A histidine on a helical stretch of the target, a peptidase S24/S26A/S26B/S26C domain-containing protein, sat where both chains of an antibody Fv met its surface. The light chain (LC) lay against it, and the heavy chain (HC) hydrogen-bonded to its backbone.

Target sequence: MDSRILKVKIKGDSMWPTFNDGDVITCEHYDGQSVSVGDLVVFAHPFKSDVTCVKRVKSLTEKGYFVEGDNPDPLASEDSHNFGPVSKDAISAFKKE

Starting Fv: VH: EVQLVESGGGLVQPGGSLRLSCAASGFTFSNYQAHWVRQAPGKGLEWVAKIYTLQGAAYYADSVKGRFTISADTSKNTAYLQMNSLRAEDTAVYYCSRRPIFEEGKIRGYWGQGTLVTVSS VL: DIQMTQSPSSLSASVGDRVTITCRASQDINNYLAWYQQKPGKAPKLLIYSASSLQSGVPSRFSGSRSGTDFTLTISSLQPEDFATYYCQQYYSPDPDTFGQGTKVEIK

The predicted pose of the binder on its target:
Amino acid sequence: MDSRILKVKIKGDSMWPTFNDGDVITCEHYDGQSVSVGDLVVFAHPFKSDVTCVKRVKSLTEKGYFVEGDNPDPLASEDSHNFGPVSKDAISAFKKE
Amino acid sequence: EVQLVESGGGLVQPGGSLRLSCAASGFTFSNYQAHWVRQAPGKGLEWVAKIYTLQGAAYYADSVKGRFTISADTSKNTAYLQMNSLRAEDTAVYYCSRRPIFEEGKIRGYWGQGTLVTVSS
Amino acid sequence: DIQMTQSPSSLSASVGDRVTITCRASQDINNYLAWYQQKPGKAPKLLIYSASSLQSGVPSRFSGSRSGTDFTLTISSLQPEDFATYYCQQYYSPDPDTFGQGTKVEIK
């Protein structure tokens, strides 16, 4: 099994209070593994190609994972409430929780 | 100036079909999501359908599921509602709208003026 | 599905009165709640988004608050132009959004 461990540095407040700006989290390279509700996913923002997002899987849908920032302030992040489910093809890393 | 303009309403017999359009101008309507909301005469607001335009992920109220289809054409900045097997209880003003979400530096909670659909024998 | 229970269904008040309208969600919706004003023959107009944030151009006499799953719209000093019907809307779930049944505010 060729699974890689990745370090991901958190920028901004979208995952507050779970993570703070500057925190480093350990993730696995995504290659089609099973991802469950409550896990974290790392993916490219669908409309901002230079932005990488870390969000929590809230639910599974036919079109991908519905993801949400942990921060209760809607202005702290854009997530699936804005742009809809994140397809499996957009995911680069994940963290089982 | 931001506008949402609905069209395609009219009088139709039960069991008939109509297609509504919602053309957006003054913002990029099709980047995130589009919604249809209806209001029967003298009644409250009822959410009907939404689509996340990037994925084509569509969701429906139980009252219309299987009969209505929401779609979007991002190249035309337009959303559509195909209404089949219409019933008298579908009589309403149909609004095109957006959730009040942050997009491109602004809150995008816009509504059109509505288009009337009357289903009557 | 998330149900929104809005109360009261109607009320009468005088110019200058403080008016409160409540919505209760059947489950947690975080801050994904909006308040709308609708006048006869017109489309709804956004007043409050994210439970408590005032939309641009809306008078400061309007405010929104949240306590758990209970949400309140307050008009601190009712004006003649505030005669309207008010709706809450939850927009949290990827599943159906839902509206409260509305509150008609009549000016004495």

That residue was His81. Binder residues carry HC or LC, unprefixed ones belong to the target, and numbering is sequential along each chain, not by an antibody scheme. All structures and affinity changes were computed, not measured. Each trial was compared with the reference, the best design up to that point.

## Trial 1: HC Gln55→Asp

HC Gln55, in CDR-H2, hydrogen-bonded to the backbone of Phe83 and Pro85 and rested against Gly84 and Pro85. With Asp, predicted affinity was much lower, and the complex could not be modelled reliably. Asp is shorter and its side chain cannot donate hydrogen bonds, so it probably could not engage that backbone.

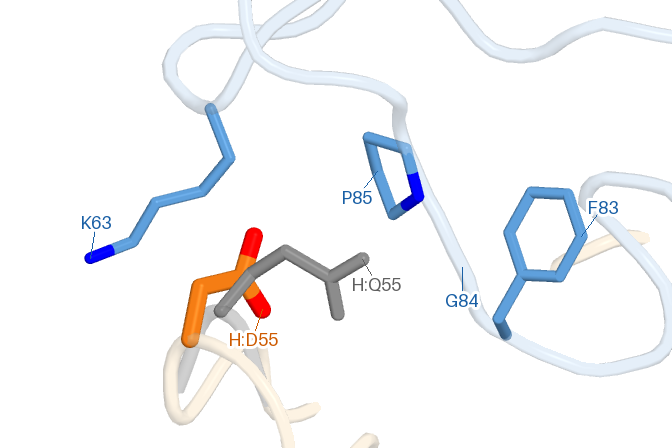
HC Gln55→Asp beside Phe83, Gly84 and Pro85, with the old side chain gray, the new one orange and target residues blue. In every panel, a dashed line is a polar contact in that particular model; the text follows the consensus of the predictions, so the two can differ.

## Trial 2: LC Tyr92→Arg

In CDR-L3, LC Tyr92 lay against Lys58, Glu68 and His81, hydrogen-bonding to Lys58 and Glu68. The mutation lowered predicted affinity. Arg formed a salt bridge with Glu68 and met His81 through packing and a backbone hydrogen bond, but its charge came close to Lys58. HC Tyr32 also lost contact with Phe83. Repulsion and the missing ring may have outweighed the salt bridge.

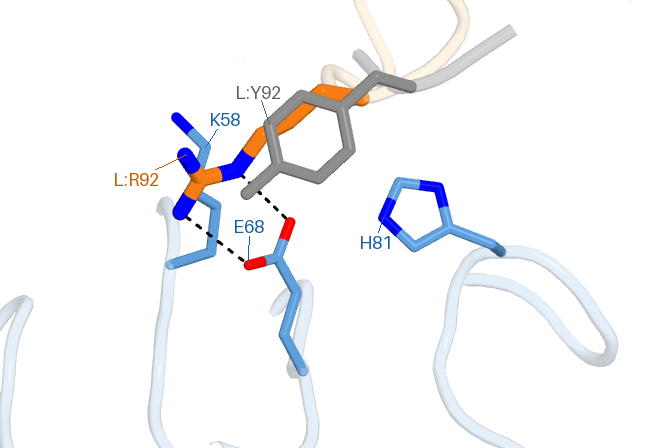
LC Tyr92→Arg with Lys58, Glu68 and His81.

## Trial 3: HC Tyr59→Pro

HC Tyr59 of CDR-H2 only grazed Thr61 and Pro85. Predicted affinity was far lower with Pro, and no dependable binding geometry emerged. Such faint contacts do not explain the drop; proline may have distorted the backbone supporting the loop.

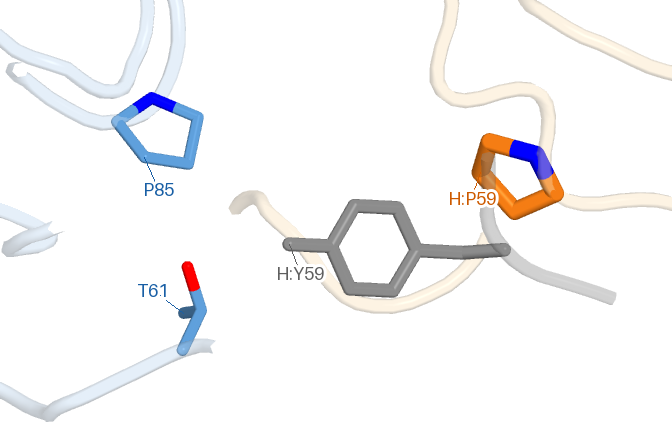
HC Tyr59→Pro near Thr61 and Pro85.

## Trial 4: LC Pro94→Ile

LC Pro94, in CDR-L3, rested on Phe66. Ile left predicted affinity essentially unchanged and was not kept. It also covered Phe66, suggesting that either nonpolar side chain could serve. Elsewhere, LC Asn31 lost contact with Pro74, and LC Tyr92 with Lys58, at no evident net cost.

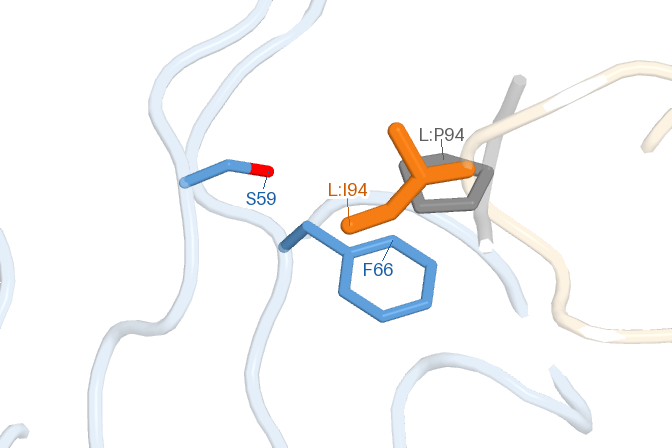
LC Pro94→Ile with Ser59 and Phe66.

## Trial 5: HC Leu54→Trp

HC Leu54 gave CDR-H2 a nonpolar contact with Pro46 and Phe47 in a target loop. The Trp variant had much lower predicted affinity and could not be placed with confidence. The indole was probably too bulky for a space that accommodated leucine.

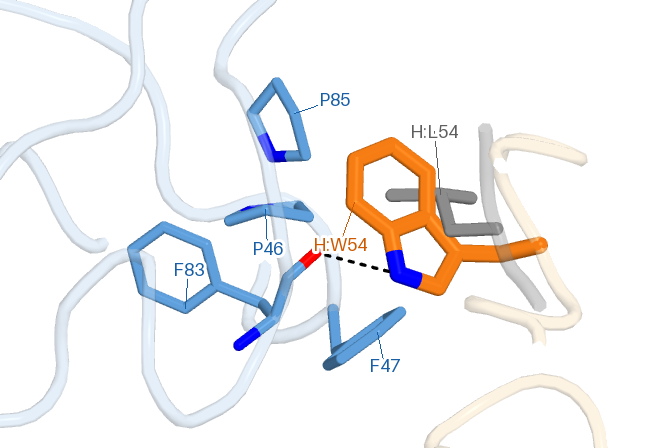
HC Leu54→Trp among Pro46, Phe47, Phe83 and Pro85.

## Trial 6: HC Tyr52→Arg

HC Tyr52, also in CDR-H2, lay over Gly84 and Pro85. Arg sent predicted affinity far lower and left the binding geometry uncertain. Glycine exposes flat backbone that suits an aromatic ring, and a flexible, charged side chain was likely a poor substitute.

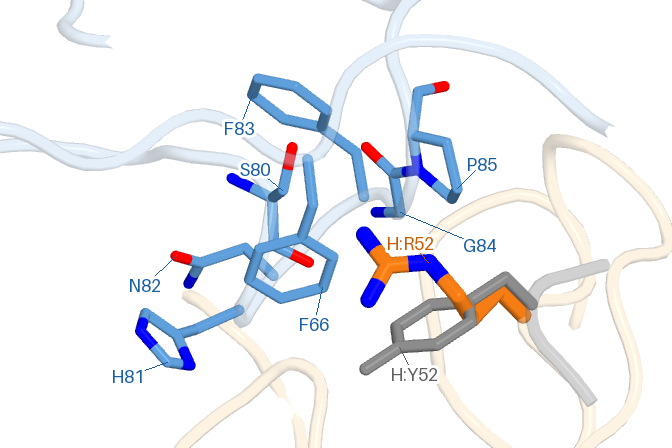
HC Tyr52→Arg laid onto the earlier design's pose, near Phe83, Gly84 and Pro85.

## Trial 7: LC Tyr32→Asn

From CDR-L1, LC Tyr32 touched both Pro74 and His81. Predicted affinity fell sharply with Asn, and there was no trustworthy model of the new contacts. A small polar amide presumably could not span the proline and histidine rings as tyrosine had.

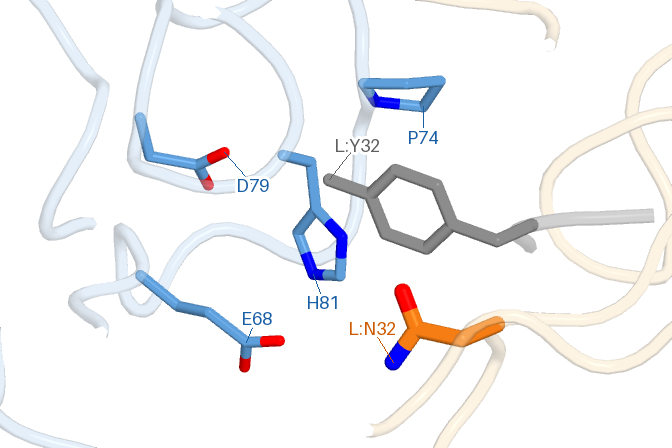
LC Tyr32→Asn with Pro74 and His81.

## Trial 8: HC Tyr52→Phe

This mutation removed only the hydroxyl from HC Tyr52, the residue over Gly84 and Pro85. Predicted affinity was higher, and the variant became the reference. Phe now sat against Phe83 and Gly84. Taken with the Arg result, this suggested that the ring was the useful part, while the hydroxyl may have been costly to bury or hindered its seating.

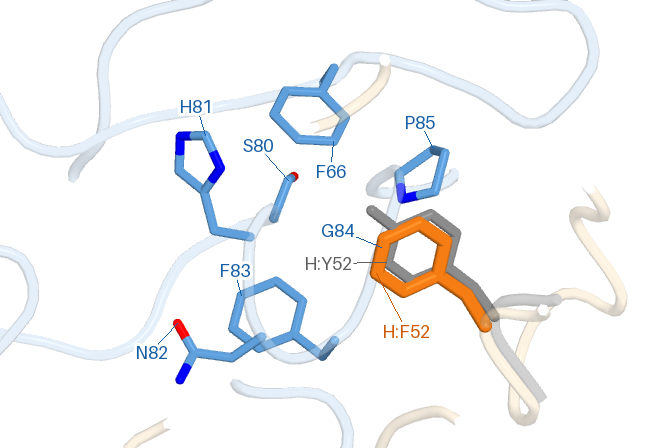
HC Tyr52→Phe beside Phe66, Phe83, Gly84 and Pro85.

## Trial 9: LC Tyr92→Lys

In the new reference, LC Tyr92 hydrogen-bonded to Glu68 and leaned on Glu68 and His81. Lys gave much lower predicted affinity, with no reliable placement on the target. Both basic replacements had now fared poorly, perhaps because each gave up the ring and brought positive charge toward Lys58.

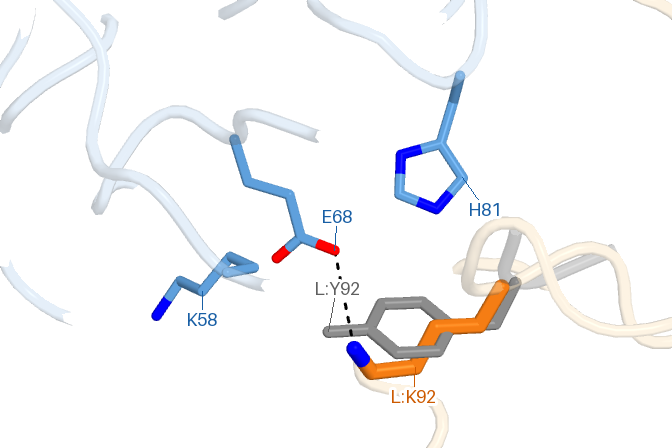
LC Tyr92→Lys with Lys58, Glu68 and His81.

## Trial 10: LC Tyr49→Glu and LC Ser93→Pro

The framework residue LC Tyr49 touched Leu75, while LC Ser93 in CDR-L3 nestled against Phe66 and His81 and made a backbone hydrogen bond to His81. Together the mutations lowered predicted affinity greatly, and the model settled on no clear arrangement. Glu may have put charge beside a nonpolar residue, or Pro may have bent the loop; the trial could not separate them.

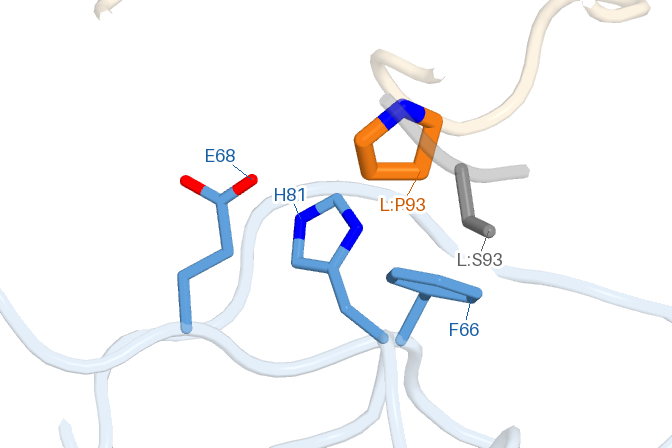
LC Ser93→Pro near Phe66, Glu68 and His81.

## Trial 11: HC Asn31→Lys

HC Asn31, in CDR-H1, contacted Phe47. With Lys, predicted affinity was higher, so it joined HC Phe52 in the reference. The partner was still Phe47, leaving the gain unexplained by contacts alone. Lysine's longer aliphatic stem may have covered the ring better.

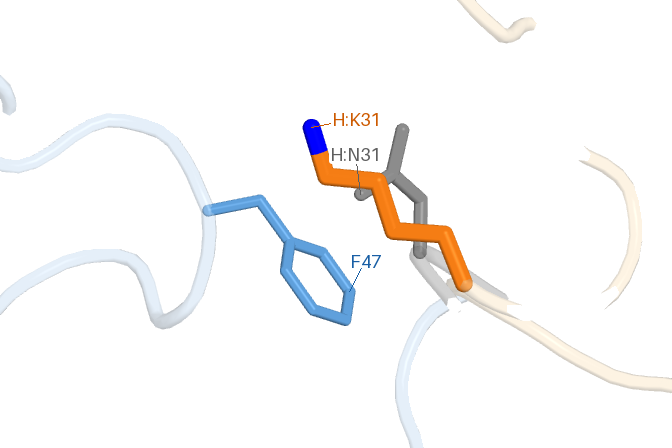
HC Asn31→Lys beside Phe47.

## Trial 12: HC Phe102→Tyr

HC Phe102 of CDR-H3 lay against Leu75. Predicted affinity was about the same with Tyr, and the reference retained Phe. Tyr kept the Leu75 contact and showed a backbone hydrogen bond to Asn82. Phe had made such a bond in the starting design, so the hydroxyl seemed to add little.

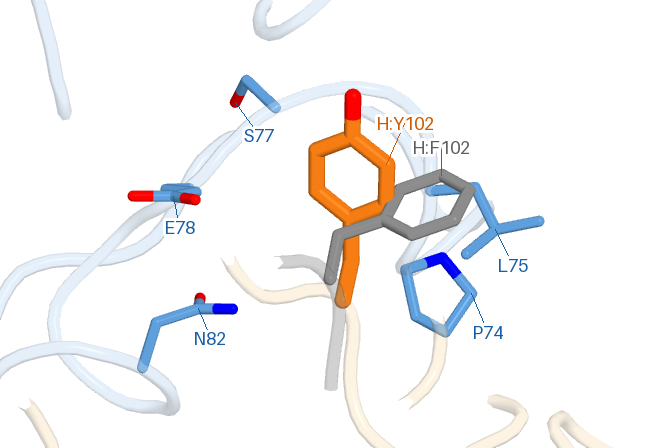
HC Phe102→Tyr with Leu75 and Asn82.

## Trial 13: HC Phe52→Leu

HC Phe52 covered Phe83 and Gly84. Replacing it with Leu made predicted affinity far lower, and no convincing complex was obtained. Nonpolar character alone was apparently insufficient: across Tyr, Arg, Phe and Leu, a flat aromatic ring best accounted for the results.

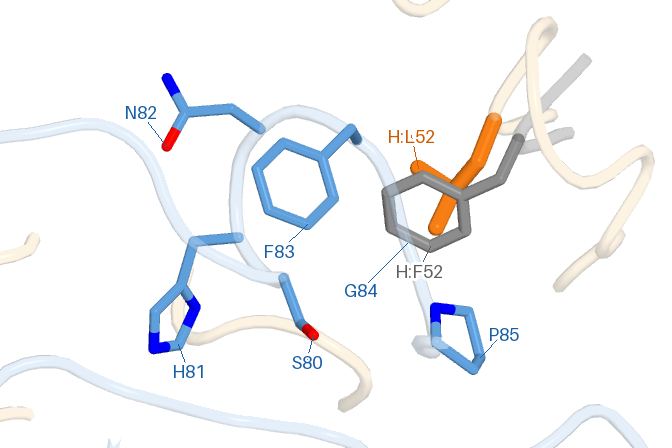
HC Phe52→Leu laid onto the earlier design's pose, near Phe83 and Gly84.

## Trial 14: HC Ala57→Ile and LC Asn31→Gly

HC Ala57 in CDR-H2 touched Lys63, and LC Asn31 in CDR-L1 touched Pro74 and hydrogen-bonded to the backbone of Pro72. The pair raised predicted affinity, and both entered the reference. Ile reached Pro85 as well as Lys63, while Gly made a backbone-to-backbone hydrogen bond with Pro72. Leu75 gained contact with LC Ser50 and lost it with HC Phe102. Fuller packing or a closer approach of CDR-L1 could have helped, but this trial alone credited neither.

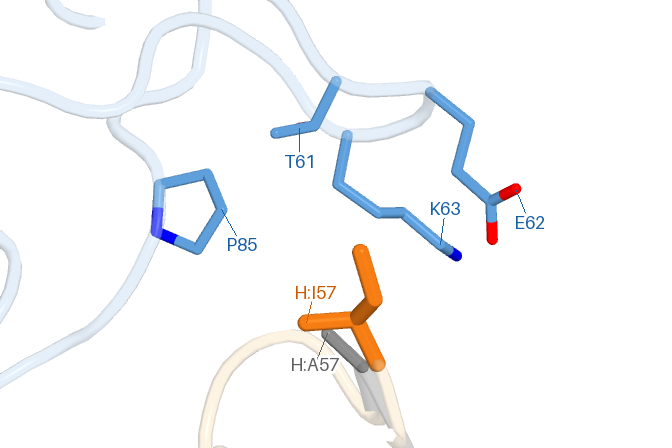
HC Ala57→Ile with Thr61, Lys63 and Pro85.

## Trial 15: LC Gly31→Asn

LC Gly31, bonded through its backbone to Pro72, was returned to Asn while HC Ile57 stayed. Predicted affinity was much lower, so Gly remained. Asn hardly reached Pro72, LC Ser50 left Leu75, and HC Gln55 left Lys63. New contacts from HC Phe102 and HC Ile107 to Leu75, and a backbone hydrogen bond from HC Glu104 to Glu78, did not compensate. Gly thus mattered alongside HC Ile57, probably by letting the backbones meet.

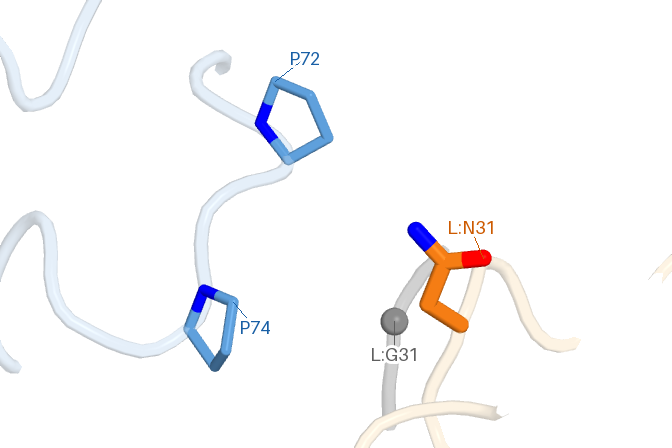
LC Gly31→Asn near Pro72 and Pro74.

## Trial 16: LC Ser93→Arg

LC Ser93 still sat against Phe66 and His81, with its backbone hydrogen bond to the histidine. Arg brought a large drop in predicted affinity, and its contacts could not be assigned with confidence. The long side chain probably crowded this spot, and nearby Lys58 may have repelled it.

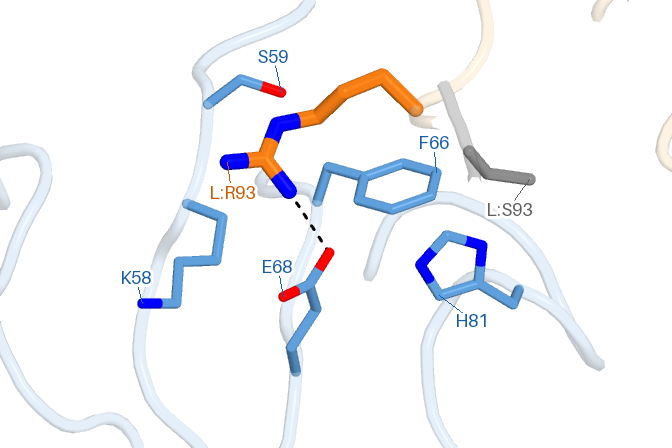
LC Ser93→Arg among Lys58, Phe66, Glu68 and His81.

## Trial 17: HC Gln33→His and LC Ser93→Ala

HC Gln33 in CDR-H1 hydrogen-bonded to the backbone of His81 and Asn82, and LC Ser93 engaged Phe66 and His81. Predicted affinity was lower for the double mutant. The new His only brushed Asn82, Ala kept Phe66 but lost His81, and HC Tyr32 lost its hydrogen bond to Glu78. A loosened network around His81 was the likely cause, though neither mutation could be singled out.

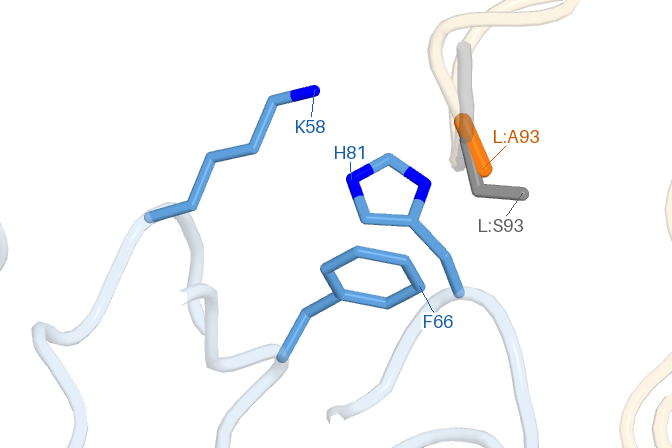
LC Ser93→Ala with Phe66 and His81.

## The best design and what the predictions favored

The best design came from trial 14 and carried HC Asn31→Lys, HC Tyr52→Phe, HC Ala57→Ile and LC Asn31→Gly. Its predicted affinity was much higher than that of the starting Fv, and its interface was modelled with moderate confidence.

Final Fv: VH: EVQLVESGGGLVQPGGSLRLSCAASGFTFSKYQAHWVRQAPGKGLEWVAKIFTLQGIAYYADSVKGRFTISADTSKNTAYLQMNSLRAEDTAVYYCSRRPIFEEGKIRGYWGQGTLVTVSS VL: DIQMTQSPSSLSASVGDRVTITCRASQDINGYLAWYQQKPGKAPKLLIYSASSLQSGVPSRFSGSRSGTDFTLTISSLQPEDFATYYCQQYYSPDPDTFGQGTKVEIK

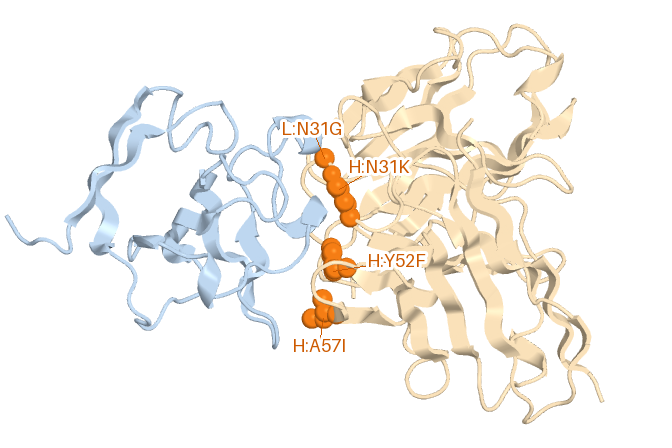
The final complex, with the target pale blue, the binder pale orange and the side chains that differ from the start as orange spheres.

Around His81, the predictions favored tyrosines at LC 32 and LC 92 and a small residue, Ser, at LC 93. They favored an aromatic ring at HC 52, with Phe the best tried; in the final model it lay against Phe66 and Gly84. Exposed target backbone was met by hydrogen bonds from HC Gln55, LC Gly31 and HC Gln33, although the last was changed only in a pair. Phe47 was best served by HC Lys31 and the medium-sized HC Leu54, with the untested HC Tyr32 alongside. HC Ile57 reached Pro85 but showed no benefit of its own, while LC 94 tolerated Ile and HC 102 tolerated Tyr.

The predictions argued against positive charge at LC 92 or LC 93 near Lys58, extra bulk at HC 54, a short acid at HC 55, proline at HC 59, and giving up the aromatic rings that covered His81 and Gly84.